Designing a minibinder against a LIM zinc-binding protein

An exposed strand flanked by charged and nonpolar side chains poses a mixed chemical problem. A binder must satisfy backbone hydrogen bonds, cover hydrophobic groups and accommodate acids and bases that lie side by side. The target here, a LIM zinc-binding domain-containing protein from Gamasina, presented such a site.

Target sequence, possibly one domain of the protein: MNDTCPGCKKKVSGQTVTALKRNWHPPCFVCKKCAQSLLGKDEFMEQQNQPYCKECYHNTFSPKCAKCNEAIKEKCVTAMDKTWHPEHFQCAKCSKPIDVCSKLKIAQSKPYHNECECEVA

Starting minibinder, 81 residues: NIQLLINELYKRFLKFQDKINDMIKKKYNEENKDDVPIREKIGYEEFKKLLLKKIDKEDSEEEAIEKFEEIKEEYKKKILP

Predicted starting complex, target first:
């Protein structure tokens, strides 16, 4: 396709790395955010055809937990127009997590387990 | 090359996940319900874990896509009543 290295915008010749449907000079294949080399990495991420190391990808693009403000890498709960680590989306009465399979009650902008659990505890 | 496939399937999964969650949100708005729905989304690491549990190193691209479709269906069943 395009024989220009996306990193330096110069024609690619010699040894190349093929990634993201483009050919890169090996020294140009780096994380867009931190410039860490991605050569020999088992894992790299992509956003808008730009490469990222896994850490920078998550810190930049993954949703942030509304309680701890850290990137959510695995499962997240979307509730109350925010995102949360599952262990941080907690009942306001008992402070235990609210499972997505459990019934949810919202009162005064706070989440609660089903009324039976919150009312009894 | 397996990483490239994982990245491509993850991008497709994000679009699917967004579509399902938009359907749920639209239903809530139309019904004007007081309860805010809990919606589970899975991030890259969980998606990768689920995909790698299903695919084998020797799978063709077509076989991997079939297993990816299973993940989509499992997510849909968990999220939609």
């Amino acid at each position: 396709m395009n024989d220009t290295c996306p990193g330096c915008k110069k024609k690619v010749s010699g040894q190349t790395v093929t990634a993201l449907k483009r050919n890169w000079h090996p020294p140009c294949f780096v994380c867009k955010k931190c410039a860490q080399s991605l050569l020999g990495k088992d894992e790299f991420m992509e956003q808008q055809n730009q490469p990222y190391c896994k850490e920078c990808y998550h810190n930049t693009f993954s949703p942030k937990c509304a309680k701890c403000n850290e990137a959510i890498k695995e499962k997240c709960v979307t509730a109350m127009d925010k995102t949360w680590h599952p262990e941080h989306f907690q009942c306001a009465k008992c402070s235990k997590p609210i499972d997505v399979c459990s019934k949810l009650k919202i009162a005064q902008s706070k989440p609660y387990h089903n009324e039976c659990e919150c009312e009894v505890a | 090359n397996i990483q490239l496939l994982i990245n491509e399937l993850y991008k497709r999964f994000l679009k699917f996940q967004d579509k399902i969650n938009d359907m749920i949100k639209k239903k809530y708005n139309e019904e004007n319900k007081d309860d805010v729905p809990i919606r589970e989304k899975i991030g890259y690491e969980e998606f990768k874990k689920l995909l790698l549990k299903k695919i084998d190193k020797e799978d063709s691209e077509e076989e991997a896509i079939e297993k990816f479709e299973e993940i989509k269906e499992e997510y849909k069943k968990k999220i939609l009543p």

Every complex described here was modelled, and every outcome was predicted from those models rather than measured.

In the starting design, binder residues 39 to 43 ran along the target strand, making backbone hydrogen bonds to target T78, C76 and E74. The binder's first helix lay against target E43, F44 and E46, its second helix reached target K54 and H58, and binder I38 touched target F89, V100 and L104. Each mutant was made from, and compared with, the best design so far, called the baseline.

1. Y44W, at the start of the binder's second helix, was predicted to destabilize the complex greatly. The tyrosine had rested against target M45 and H58, whereas the tryptophan mutant could not be placed reliably on the target. The larger double ring may have been too bulky for that space.

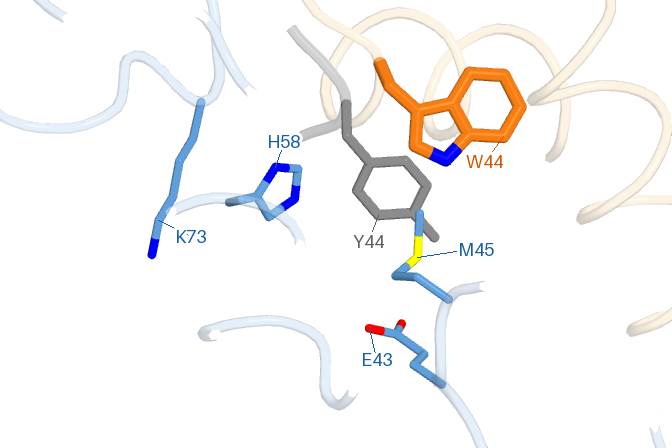
Y44W is shown with the old side chain in gray, the new one in orange, and target E43, M45, H58 and K73 in blue. Only one of the repeated predictions is pictured each time, with dashes for its possible hydrogen bonds; some don't hold up in repeat predictions, and the text doesn't count them.

2. Y44I scored below the baseline. This mutant also lacked a dependable binding arrangement. Isoleucine is hydrophobic but short and branched near the backbone, so it probably could not reproduce the flat ring's contact with target M45 and H58. Tyrosine was retained.

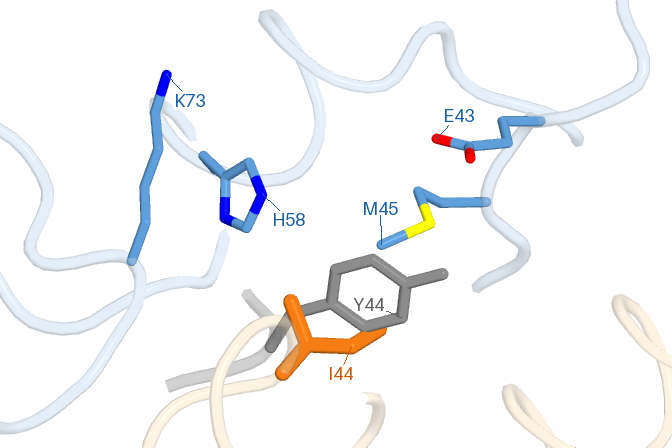
Y44I is shown with target E43, M45, H58 and K73.

3. G43L, in the loop between the binder's strand and second helix, made the modelled interaction much stronger. Glycine had offered only a backbone hydrogen bond to target E74. Leucine kept that bond and packed against target P63, I72, K73, E74 and C76. Nearby, binder I42 gained contact with target K75, while binder E40 lost its salt bridge to that lysine. The gain most likely came from covering a largely nonpolar patch that glycine had left open. This mutant became the baseline.

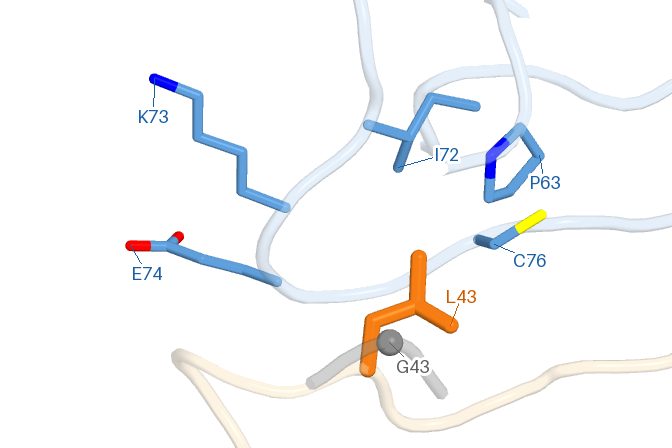
G43L is shown with target P63, I72, K73, E74 and C76.

4. N7W+E40K+Y44T+E45R scored far below the new baseline. No trustworthy complex emerged, so only the former contacts offered clues. Binder N7 had bonded to the backbone of target F44, and binder E40 had touched target V100. Binder Y44 had contacted target E43, M45 and H58, and binder E45 had formed a salt bridge with target K54. An arginine facing that lysine could have been repelled, but the loss could not be assigned to any one mutation.

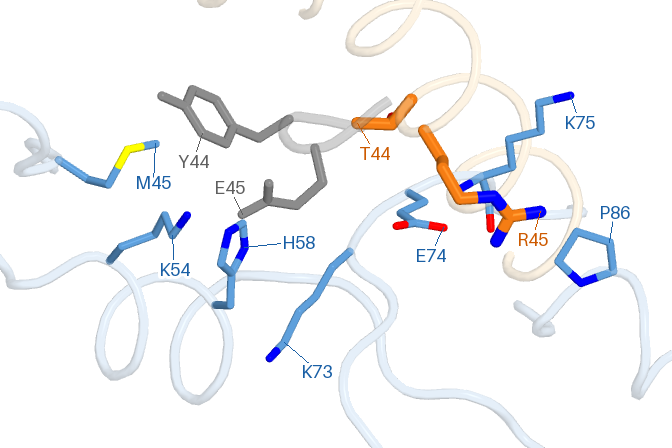
E45R and Y44T are overlaid on the earlier design's pose, with target M45, K54, H58, K73, E74, K75 and P86.

5. With Q3H+L43I+E45Q+K49H, the modelled interaction became weaker. Binder H3 still touched target D42 and E43, and binder I43 occupied much the same patch as leucine, exchanging target C76 for K75. In the second helix, Q45 lost the salt bridge to target K54, and H49 lost the one to target E74. Gains elsewhere, including a restored bridge from binder E40 to target K75, evidently did not compensate. The effects of lost charges and altered packing could not be separated, and the set was dropped.

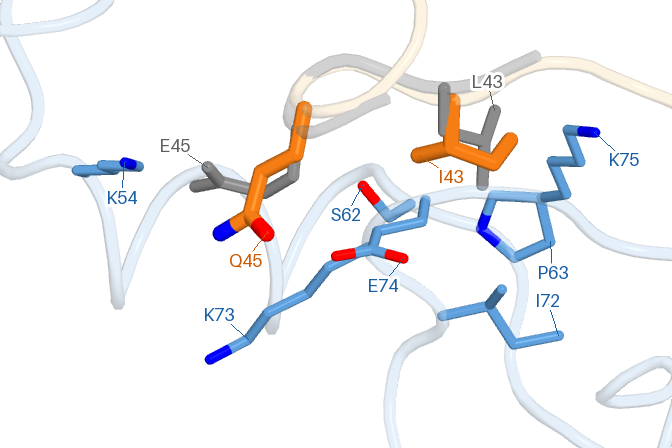
L43I and E45Q are shown with target K54, S62, P63, I72, K73, E74 and K75.

6. Y44F was predicted to destabilize the complex. In this baseline, the tyrosine hydrogen-bonded to target E43 and lay against target M45 and H58. Phenylalanine, which lacks only the hydroxyl, kept just the M45 contact. Together with the earlier replacements, this suggested that the site favored both the shape of the ring and its polar tip.

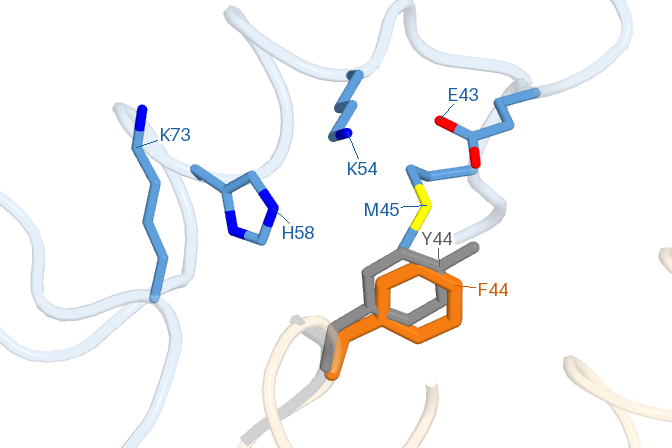
Y44F is shown with target E43, M45, K54, H58 and K73.

7. D35P, in the loop before the binder's strand, scored about level with the baseline. Aspartate had only grazed target L104. Proline rested on target I106, and binder I38 gained a backbone hydrogen bond to target C101. The loop apparently tolerated a rigid residue, but the added contacts brought no clear benefit, and the mutation was not kept.

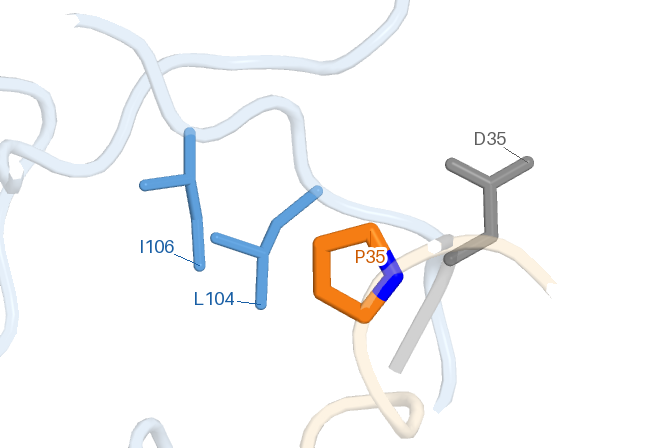
D35P is shown with target L104 and I106.

8. K48P made the modelled interaction much weaker. The lysine, in the binder's second helix, had packed against target E43 and formed a salt bridge with it, and the mutant had no reliable placement. Proline removed the charge and also lacks the amide hydrogen that a helix needs, so it may have disturbed the neighboring interface residues as well.

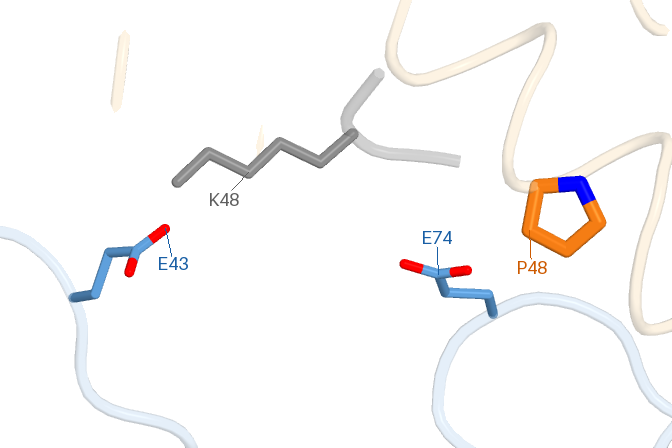
K48P is overlaid on the earlier design's pose, with target E43 and E74.

9. E46A, also in the binder's second helix, scored far below the baseline. The glutamate had lain against target E74 and K75, close to the like charge of E74. Alanine removed that possible repulsion, yet the mutant could not be positioned with confidence. The longer side chain's packing, and perhaps its charge near target K75, seemed to outweigh any cost of the neighboring acid.

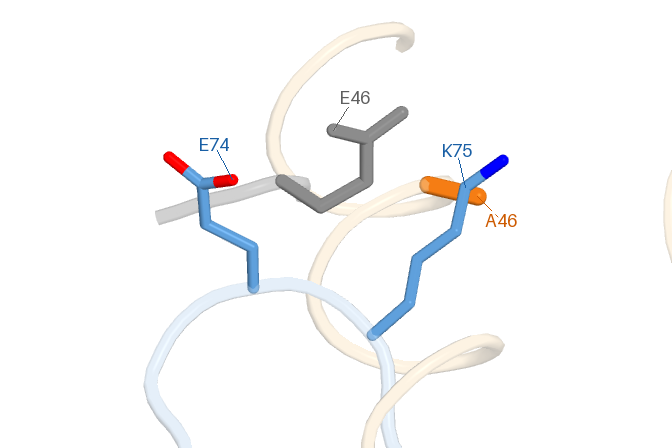
E46A is overlaid on the earlier design's pose, with target E74 and K75.

10. E45D left the predicted stability essentially unchanged. Although shorter by one methylene group, aspartate preserved the salt bridge to target K54, the backbone bond to target K73 and the packing against target K73 and E74. Its charge came close to target E74, binder Y44 lost its hydrogen bond to target E43, and binder V36 gained contact with target L104. Either acid appeared to serve, and glutamate stayed.

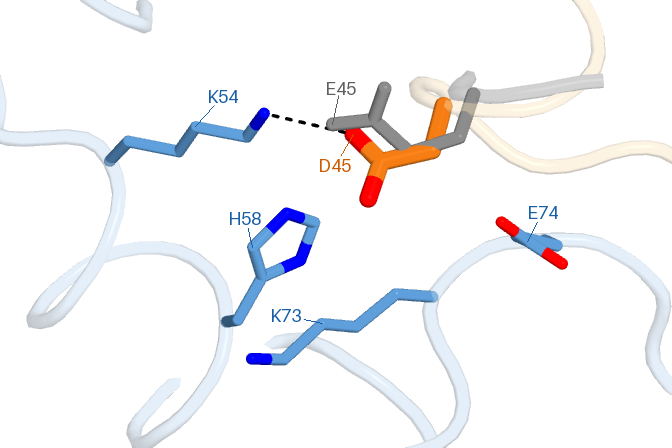
E45D is shown with target K54, H58, K73 and E74.

11. I79L, in the binder's third helix, was predicted to stabilize the complex. Isoleucine had scarcely reached target V100, whereas leucine packed against it. Moving the branch one carbon farther from the backbone probably brought the methyl groups into better contact with the valine. The gain came even though target E74 lost its contact with binder L43 and its salt bridge with binder K49. I79L joined G43L in the baseline.

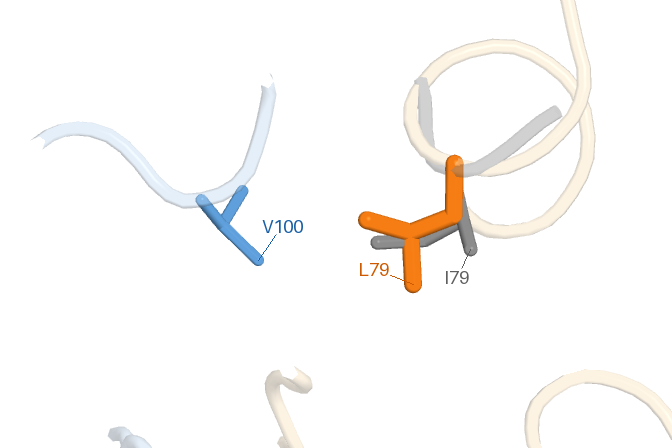
I79L is shown with target V100.

12. K49R scored about the same as the baseline. By this stage the lysine, in the binder's second helix, made no persistent contact with the target, and arginine made none either. Exchanging one positive side chain for another apparently mattered little there, so lysine remained.

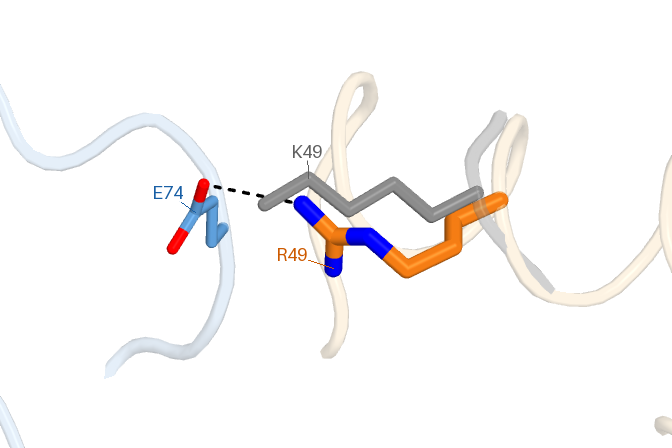
K49R is shown with target E74.

13. I42L, in the binder's strand, made no appreciable difference to the modelled interaction. Both isomers lay against target K75. Binder Q3 gained a hydrogen bond to the backbone of target F44, and binder V36 touched target L104, without evident benefit. Unlike at position 79, isoleucine already reached its partner, which may explain why the same exchange did not help. It was not carried forward.

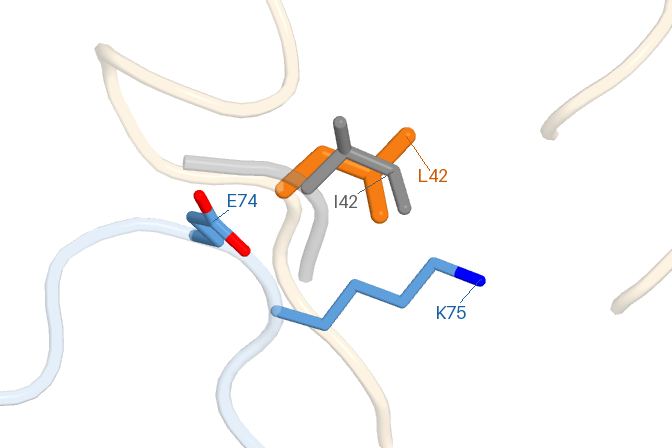
I42L is shown with target E74 and K75.

14. K78D, in the binder's third helix, was predicted to destabilize the complex severely. The lysine had touched target C101 while sitting near the like charge of target K75. An acid might have seemed a better partner for K75, but the mutant gave no credible bound structure. Lost packing or aspartate's poor helix-forming tendency could have been responsible, though the contacts did not settle the cause.

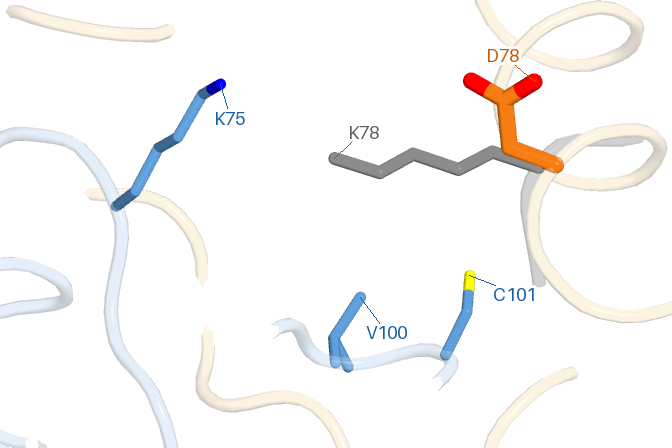
K78D is overlaid on the earlier design's pose, with target K75, V100 and C101.

15. E46K weakened the modelled interaction sharply. The binder's glutamate had packed against target E74 and K75, and with lysine the binder's position became uncertain. Lysine is long and could in principle have paired with target E74, so length alone appeared insufficient. Repulsion from target K75 was one possibility, and the loss of a favorable negative charge near the helix's amino end was another.

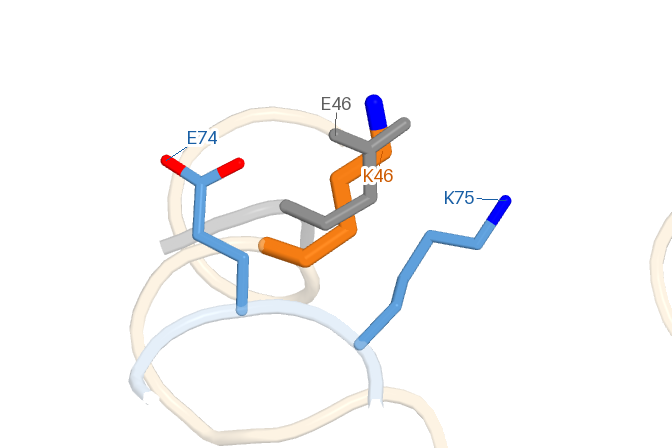
E46K is shown with target E74 and K75.

16. E46A, now made in the baseline containing L79, again scored far below its parent. The side chain that had rested on target E74 and K75 was cut back to a methyl group, and no reliable complex was obtained. The preference for glutamate over alanine therefore held in both backgrounds.

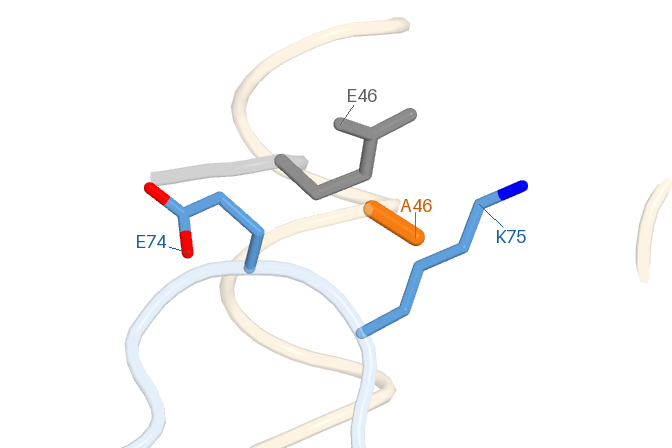
E46A is superimposed on the earlier design's pose, beside target E74 and K75.

17. N7Q+I38V+R39M+K41T scored above the baseline. In the binder's first helix, the longer Q7 kept the hydrogen bond to the backbone of target F44, added one to the backbone of target E46 and touched target M45. Binder V38 retained the packing against target F89, V100 and L104 and gained a backbone bond to target C101. In the strand, M39 and T41 preserved the backbone bonds to target T78 and C76, although the packing against T78 disappeared. Binder I24 also gained contact with target C101, while binder I42 lost contact with target K75. The added hydrogen bonds plausibly helped, but no mutation was tested alone, and all four were kept.

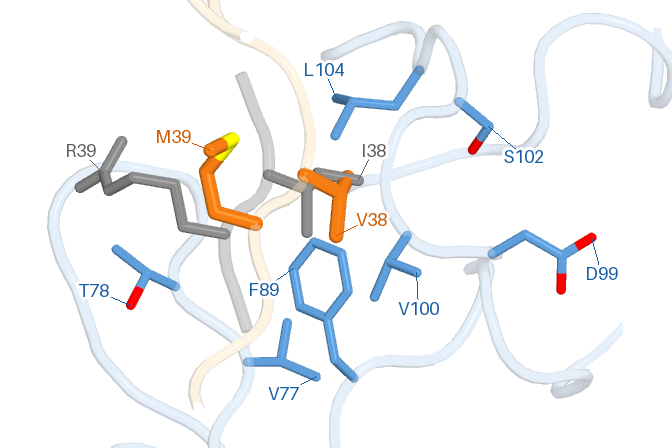
I38V and R39M are shown with target V77, T78, F89, D99, V100, S102 and L104.

The best design thus carried N7Q+I38V+R39M+K41T+G43L+I79L. It scored far above the starting design, and its interface was predicted with confidence.

Final sequence: NIQLLIQELYKRFLKFQDKINDMIKKKYNEENKDDVPVMETILYEEFKKLLLKKIDKEDSEEEAIEKFEEIKEEYKKKLLP

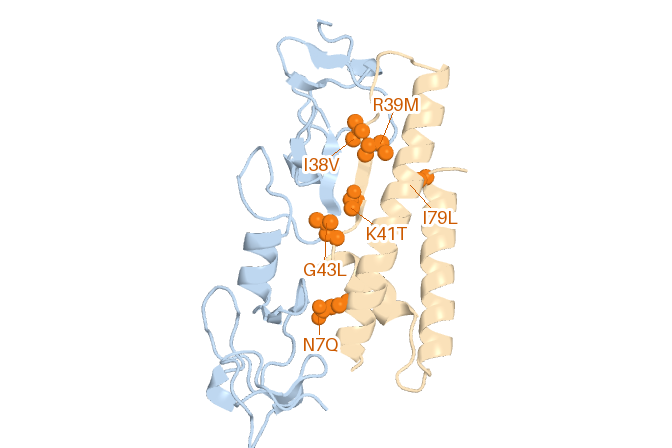
The whole final complex is shown with the target in pale blue, the binder in pale orange and the side chains that differ from the start as orange spheres.

Taken together, the predictions favored a binder whose backbone paired with target E74, C76 and T78, with nonpolar side chains at both ends of that pairing. Leucine at binder position 43 covered target P63, I72 and C76 and gave the largest gain. At the other end, valine or isoleucine at binder position 38 met target F89, V100 and L104, and leucine at position 79 also reached V100. Glutamine at binder position 7 bonded to the target backbone, although its benefit was seen only within a group of mutations.

In the binder's second helix, the predictions favored tyrosine at 44 against target E43, M45 and H58, an acid at 45 facing target K54, glutamate at 46 beside target E74 and K75, and lysine at 48 paired with target E43. Binder positions 35, 42 and 49 tolerated the single replacements tried. The changes to avoid were replacing the binder's Y44, truncating its E46 or reversing that charge, placing proline within its second helix, and exchanging its K78 for aspartate. A nearby like charge was not, by itself, a good reason to replace a residue that also packed against this target.